# Side-chain changes in an antibody Fv against a Lentisphaera FHA domain protein

The target was an FHA domain containing protein from Lentisphaera: MKGIKKHRVAFLDIKRLDEQVQTYKLKEGDTIIGRTKDNSIQLAFPNISRHHSKISFSNETYSIEDLESTNGTYVNGISIAKCVLHPNDVIEIGDTHLFYYEREELIS

The starting antibody Fv, numbered sequentially along each chain, was: VH: QVQLKESGPGLVAPSQSLSITCTVSGFSLTSYNVHWVRQPPGKGLEWLGVILTNGRTHYNSALMSRVSISKDNSKSQVFLKMKSLQTDDTAMYYCARLKLGDDDDGGGGDYWGQGTSVTVSS VL: QAVVTQESALTTSPGETVTLTCRSSTGAITERQFVNWVQEKPDHLFTGLIGGTSNRTPGVPARFSGSLIGDKAALTITGAQTEDEAIYFCALRFGQILVFGGGTKLTVL

Structure prediction before any mutation:
Amino acid sequence: MKGIKKHRVAFLDIKRLDEQVQTYKLKEGDTIIGRTKDNSIQLAFPNISRHHSKISFSNETYSIEDLESTNGTYVNGISIAKCVLHPNDVIEIGDTHLFYYEREELIS
Amino acid sequence: QVQLKESGPGLVAPSQSLSITCTVSGFSLTSYNVHWVRQPPGKGLEWLGVILTNGRTHYNSALMSRVSISKDNSKSQVFLKMKSLQTDDTAMYYCARLKLGDDDDGGGGDYWGQGTSVTVSS
Amino acid sequence: QAVVTQESALTTSPGETVTLTCRSSTGAITERQFVNWVQEKPDHLFTGLIGGTSNRTPGVPARFSGSLIGDKAALTITGAQTEDEAIYFCALRFGQILVFGGGTKLTVL
């Protein structure tokens, strides 16, 4: 029965220290994370590289890649070059934590 | 001016632990990473590890079970601790600030401490 | 893991241009390795010369320059001087770790 269609969408809850969480909805294009304003997600802090990490979508999954950053990209406390993201993964970039999660949304 | 200075025990008995303090000036440990490197007599340089601005550490995999790096940002001090010393741990030990990224951190270059000698002998 | 290789020894004369090289067992060196060059003089005195491939540390003489040439990193001394007689190490970054070369002994006769 075609009464309800659902698709999986992914989000990042972005939290730095004591700041309020900001929610970013991931798109199927590349999401570049870094210090400068030309990034998709700007983290304007000295310990973050100008273009630090990239989240990409392929084969219905999101992956995160470190873009040769000075201080590294971490997933669940482990330094990574590139890895697939799974629900409840915690990304760390500098002092910023990005909480990866997925939700089902209805397609109109 | 940017300076780094190591201070250590000089002589350590085998199987004991080593503690070396790197005191920095002319820059903040919240803005720059600090590396530890050693040179055994007559040999080349061996990287021991790094402490990042946010306190994360990375170590030489051959030594990571024995090496620990920490810091006190407010005191401008970086600490190297190494356990279970053997005679082949005899070396000059250095801390350094190295330019190893594409970051716009206000320029600068590579700065090395004068080093401290550690001899492991009974 | 990566092995970083340098000439073991080179000889030059005052006024000459000499180039020291640094290569990686993993392949061509690019800007992603952020090459560093350090000079060792007696007694165990290390002076950082070049960081991030080509960025000269303030106060280092302009005759020292860093670059990438082909698959290798290079330290060029333009107009070598007798006080440049030293051991020169390169270092390459791989991920979050650093690997030093074996060092090049430069003799200036």

All structures and changes in binding described here were predicted by computation, and none was measured.

## Proline in place of heavy-chain Asp102

The first variant assessed had proline in place of heavy-chain Asp102, in CDR-H3, and its predicted binding was stronger than that of the starting design. The aspartate had formed a salt bridge with target Arg50, whereas proline rested against target Glu68 and Ser69. Proline restricts the backbone and carries no charge, so it may have steadied this acidic loop while sitting more comfortably beside the glutamate. This variant became the baseline, the design on which further changes were made.

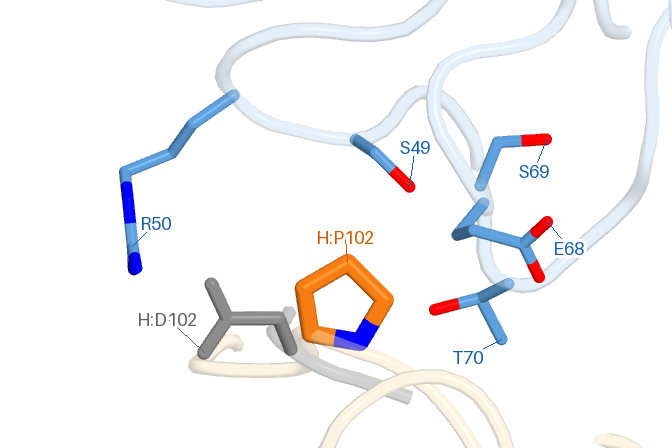
Proline (orange) in place of heavy-chain Asp102 (gray), with target residues including Arg50, Glu68 and Ser69 in blue. Each close-up shows one of several predicted models, with close polar atoms joined by dashes; the text goes by what most predictions agree on, which may be fewer bonds.

## Isoleucine, threonine and lysine in place of heavy-chain Ser31, heavy-chain Asn54 and light-chain Arg32

When isoleucine in place of heavy-chain Ser31, threonine in place of heavy-chain Asn54 and lysine in place of light-chain Arg32 were introduced together, modelled binding improved. In CDR-H1, isoleucine reached target Pro46, where serine had made no lasting contact. In CDR-H2, threonine lay against target Gly94, giving up asparagine's hydrogen bond to that residue's backbone. In CDR-L1, lysine still touched target Glu68 but lacked arginine's salt bridge to it.

Elsewhere, light-chain Arg93 gained a salt bridge with target Glu68, and heavy-chain Thr53 gained packing and hydrogen bonding with target Asn47. No single change could be credited, and all three were carried forward.

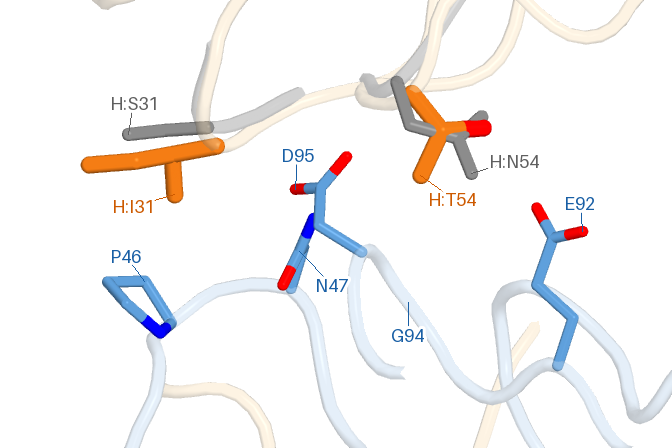
Threonine in place of heavy-chain Asn54 and isoleucine in place of heavy-chain Ser31, with target Pro46, Asn47 and Gly94.

## Tyrosine in place of heavy-chain Leu52

With tyrosine in place of heavy-chain Leu52, in CDR-H2, the antibody ended up binding worse in the prediction. Both side chains lay against target Asn71, but light-chain Arg93 lost its salt bridge with target Glu68. The larger ring found no new partner and may have shifted the fit. Leucine stayed in the baseline.

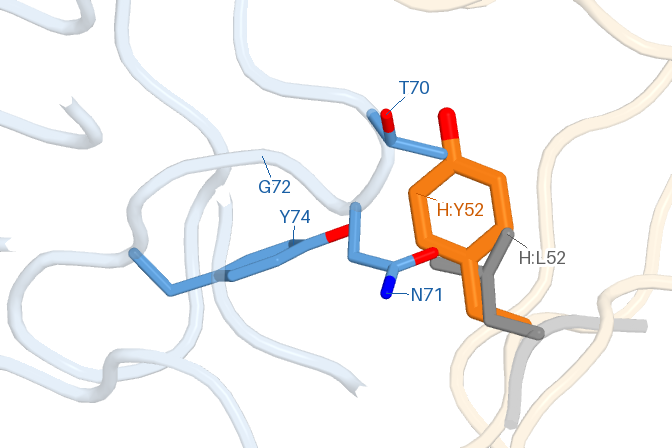
Tyrosine in place of heavy-chain Leu52, with target Thr70, Asn71, Gly72 and Tyr74.

## Valine in place of heavy-chain Ile31

The variant with valine in place of heavy-chain Ile31, set against the baseline, was predicted to be a roughly equivalent binder. Valine met target Pro46 as isoleucine had, suggesting that either branched, nonpolar side chain could cover the proline ring. The baseline kept isoleucine.

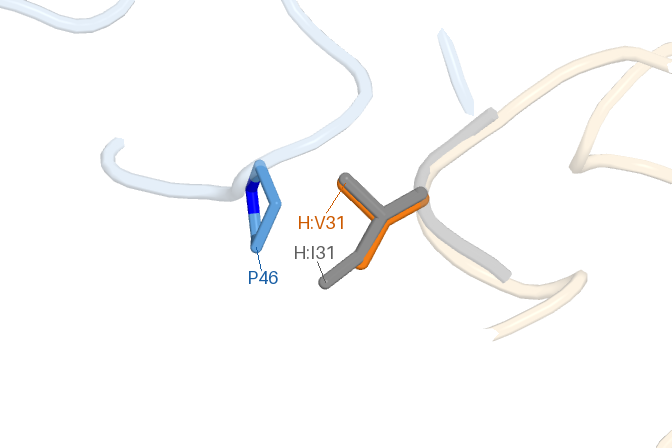
Valine in place of heavy-chain Ile31, with target Pro46.

## Isoleucine in place of heavy-chain Leu52

The variant with isoleucine in place of heavy-chain Leu52 was expected to show stronger binding than the baseline. Leucine had packed against target Asn71, while isoleucine only grazed target Asn71 and Tyr74, so the contacts did not explain the gain. Branching closer to the backbone may have suited the available space. This variant became the baseline.

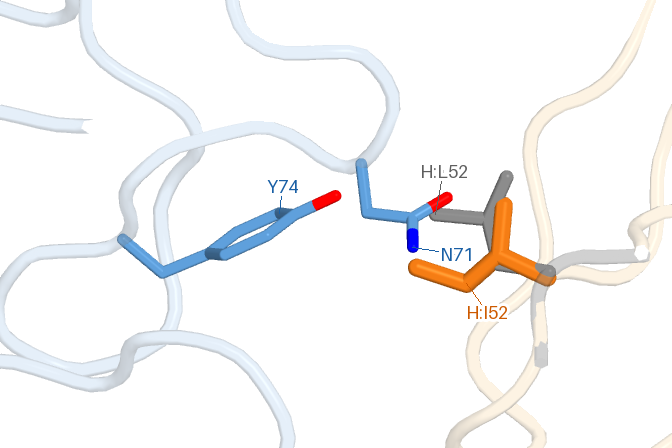
Isoleucine in place of heavy-chain Leu52, with target Asn71 and Tyr74.

## Aspartate in place of light-chain Glu31

With aspartate in place of light-chain Glu31, in CDR-L1, predicted engagement with the target weakened. Neither residue had a stable contact with the target. Elsewhere, heavy-chain Asp103 gained a salt bridge with target Arg50, and heavy-chain Asp104 stopped packing against that arginine. Any effect of the shorter side chain was presumably indirect, and the change was dropped.

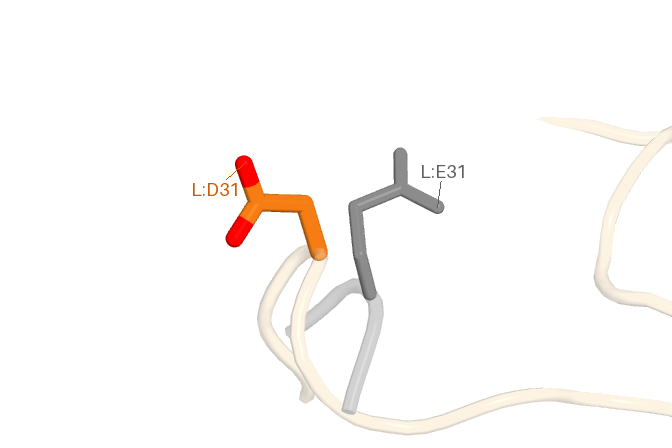
Aspartate in place of light-chain Glu31, with no target residue near enough to be drawn.

## Asparagine in place of heavy-chain Asp104

The next variant had asparagine in place of heavy-chain Asp104, in CDR-H3, and its computed binding was on par with the baseline. Aspartate had made a backbone hydrogen bond to target Arg35, along with packing and a salt bridge at target Arg50. The neutral asparagine held none of these. The contacts alone would have suggested a loss, but exposed salt bridges often contribute little once the cost of shedding water is paid. Aspartate was retained.

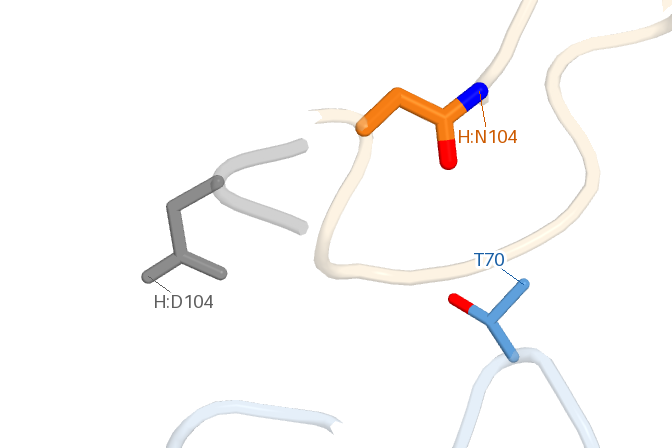
Asparagine in place of heavy-chain Asp104, with target Thr70 and the previous binder overlaid on the new pose.

## Tyrosine in place of heavy-chain Asn33

When tyrosine in place of heavy-chain Asn33 was introduced into CDR-H1, predicted binding was greatly weakened. Asparagine had hydrogen-bonded to target Asn71. The variant could not be placed reliably on the target, leaving the tyrosine's contacts unknown, though a bulky ring may simply not have fitted where the small amide sat. The change was discarded.

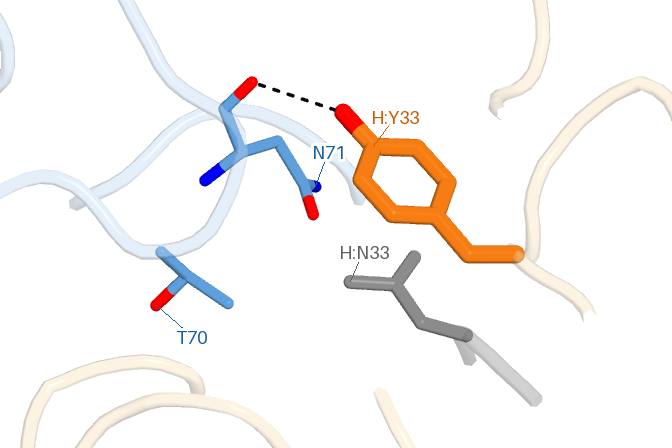
Tyrosine in place of heavy-chain Asn33, with target Thr70 and Asn71.

## Serine, aspartate and arginine in place of heavy-chain Ile31, heavy-chain Gly101 and light-chain Lys32

As for serine in place of heavy-chain Ile31, aspartate in place of heavy-chain Gly101 and arginine in place of light-chain Lys32, the combination ended up binding far worse in the model. Serine gave up the contact with target Pro46, while arginine lay against target Glu68 as lysine had. In CDR-H3, where glycine had only brushed target Thr70, aspartate packed against it and hydrogen-bonded to both it and target Ser49.

Heavy-chain Asp103 took over from Asp104 in packing against target Arg50 and added a backbone hydrogen bond there. Light-chain Arg93 also bonded to the backbone of target Thr70. Losing the nonpolar contact or glycine's flexibility might have outweighed these polar gains, but the effects could not be separated. None of the changes was kept.

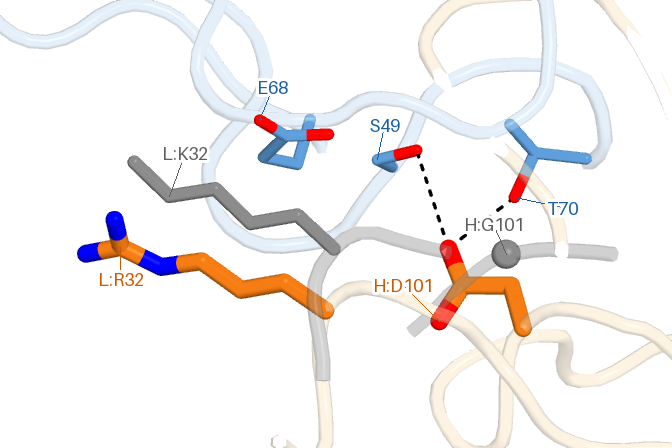
Aspartate in place of heavy-chain Gly101 and arginine in place of light-chain Lys32, with target Ser49, Glu68 and Thr70.

## Methionine in place of heavy-chain His58

Set against the baseline, the variant with methionine in place of heavy-chain His58, in CDR-H2, was a weaker predicted binder. Histidine had both packed against target Tyr74 and hydrogen-bonded to it, whereas methionine lay against target Ser79. Heavy-chain Ile52 settled onto target Tyr74, and heavy-chain Arg56 onto target Gly77 and Glu92, but this apparently did not make up for the polar ring. Histidine stayed.

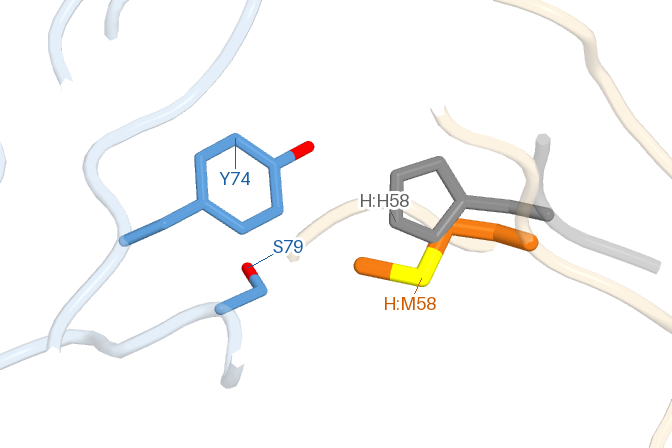
Methionine in place of heavy-chain His58, with target Tyr74 and Ser79.

## Histidine in place of heavy-chain Asp104

The variant with histidine in place of heavy-chain Asp104 was expected to bind about as well as the baseline. Histidine lost the contacts with target Arg35 and Arg50, while neighbouring heavy-chain Asp103 formed a salt bridge with the latter. That may have compensated, although asparagine had been tolerated without any such replacement. The simpler inference was that Asp104 contributed little on balance. The baseline was unchanged.

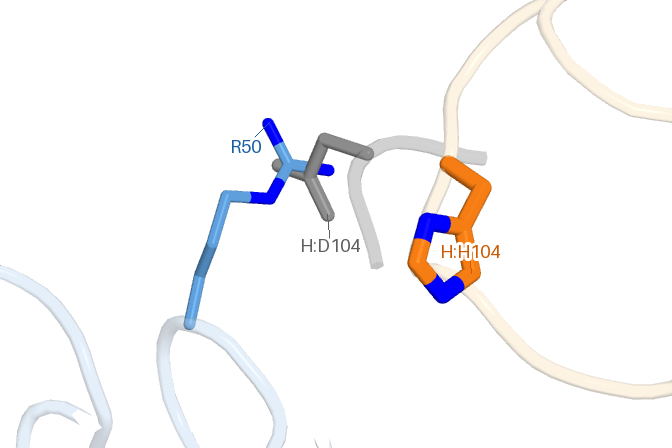
Histidine in place of heavy-chain Asp104, with target Arg50.

## Glycine in place of heavy-chain Ile31

With glycine in place of heavy-chain Ile31, modelled engagement with the target declined. Lacking a side chain, glycine lost the contact with target Pro46. Together with the valine result, this suggested that nonpolar packing there was useful. Isoleucine was retained.

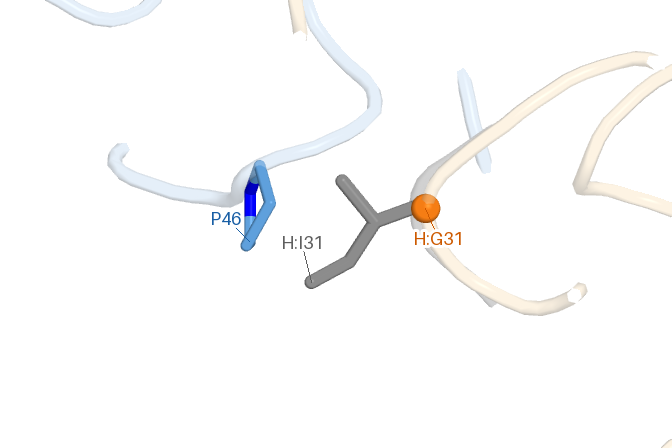
Glycine in place of heavy-chain Ile31, with target Pro46.

## Serine in place of heavy-chain Asn33

Serine in place of heavy-chain Asn33 was assessed next, and predicted binding was weaker than the baseline's. Serine only skimmed target Asn71, to which asparagine had hydrogen-bonded. Although polar, it was probably too short to reach that partner as readily. The change was not kept.

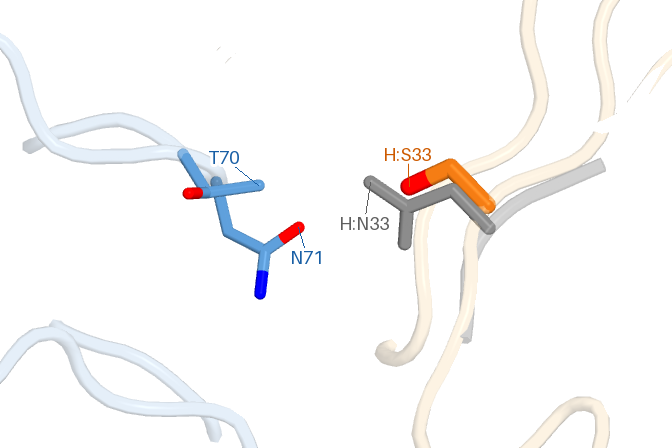
Serine in place of heavy-chain Asn33, with target Thr70 and Asn71.

## Serine, leucine and arginine in place of heavy-chain Asn33, heavy-chain Ile52 and light-chain Gln33

When serine in place of heavy-chain Asn33, leucine in place of heavy-chain Ile52 and arginine in place of light-chain Gln33 were introduced, computed binding fell sharply. This time serine did hydrogen-bond to target Asn71, and leucine packed against the same residue. In CDR-L1, neither glutamine nor arginine held a target contact.

Heavy-chain Asp104 gained a hydrogen bond to target Thr70 but stopped packing against target Arg50. Light-chain Arg93 bonded to the backbone of target Glu68, while light-chain Lys32 lost its packing there. Serine and leucine had each been the less favoured residue in single comparisons, so their costs may have accumulated, while arginine's share remained unknown. The baseline stood.

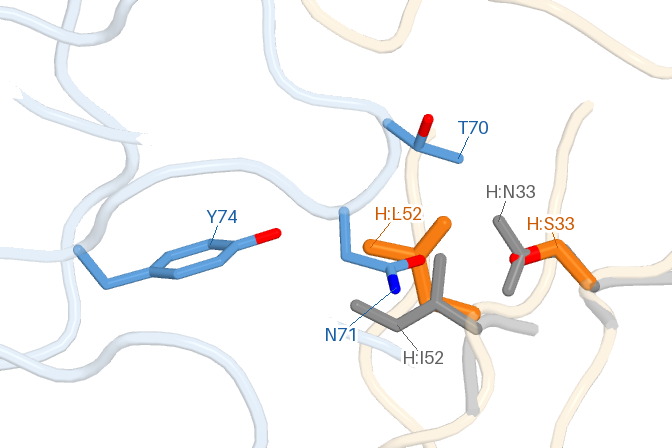
Leucine in place of heavy-chain Ile52 and serine in place of heavy-chain Asn33, with target Thr70, Asn71 and Tyr74.

## Threonine in place of light-chain Phe34

With threonine in place of light-chain Phe34, in CDR-L1, the antibody ended up with poorer predicted binding. The phenyl ring had rested against target Glu68, a contact the smaller threonine did not keep. Packing was also lost between light-chain Lys32 and that glutamate, and between heavy-chain Asp104 and target Arg50. New packing by heavy-chain Arg56 and Asp104, on target Gly77 and Thr70 respectively, apparently did not compensate. Phenylalanine stayed.

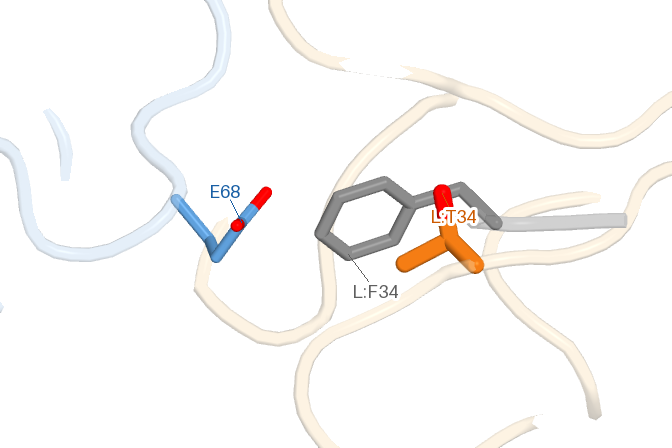
Threonine in place of light-chain Phe34, with target Glu68.

## The final design

The best design carried heavy-chain Ile31, Ile52, Thr54 and Pro102 with light-chain Lys32: VH: QVQLKESGPGLVAPSQSLSITCTVSGFSLTIYNVHWVRQPPGKGLEWLGVIITTGRTHYNSALMSRVSISKDNSKSQVFLKMKSLQTDDTAMYYCARLKLGPDDDGGGGDYWGQGTSVTVSS VL: QAVVTQESALTTSPGETVTLTCRSSTGAITEKQFVNWVQEKPDHLFTGLIGGTSNRTPGVPARFSGSLIGDKAALTITGAQTEDEAIYFCALRFGQILVFGGGTKLTVL

It was predicted to bind far better than the starting design, with moderate confidence in the modelled interface.

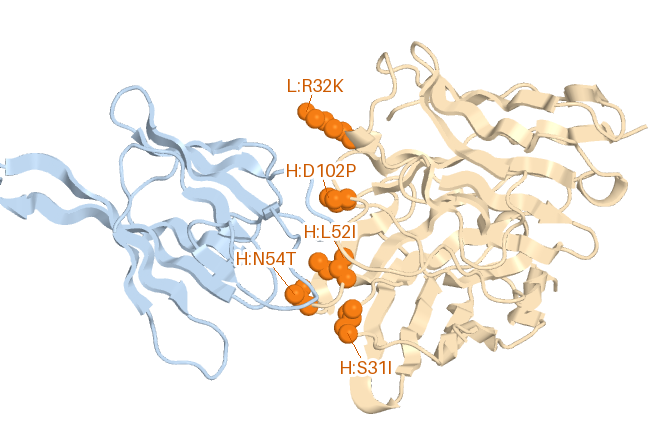
The final complex, with the target in pale blue, the antibody in pale orange and side chains that differ from the start as orange spheres.

## What this target wants from a binder

The predictions favoured a branched, nonpolar side chain at heavy-chain position 31 against target Pro46, and proline at heavy-chain position 102 against target Glu68 and Ser69. They also favoured keeping the aromatic light-chain Phe34 beside that glutamate. Around target Asn71 and Tyr74, they preferred the hydrogen-bonding heavy-chain Asn33 and His58, with isoleucine ahead of leucine or tyrosine at heavy-chain position 52.

Other contacts in the final model were never tested by a change. Heavy-chain Asp105 engaged target Arg35, Ser49, Arg50 and Thr70, and heavy-chain Arg56 engaged target Tyr74, Gly77 and Glu92, each meeting an opposite charge. Heavy-chain Thr53 bonded to target Asn47, and light-chain Arg93 to the backbone of target Ser69. Heavy-chain Thr54 and light-chain Lys32 also touched the target but were never tested alone.

The predictions argued against bulk at heavy-chain position 33 above all, and against shrinking that residue or light-chain Phe34. They also disfavoured glycine at heavy-chain position 31, methionine at heavy-chain position 58 and aspartate at light-chain position 31. Heavy-chain Asp104 was replaceable despite its salt bridge, and added hydrogen bonds did not ensure a gain, so side-chain size and shape appeared to be the better guide to predicted binding.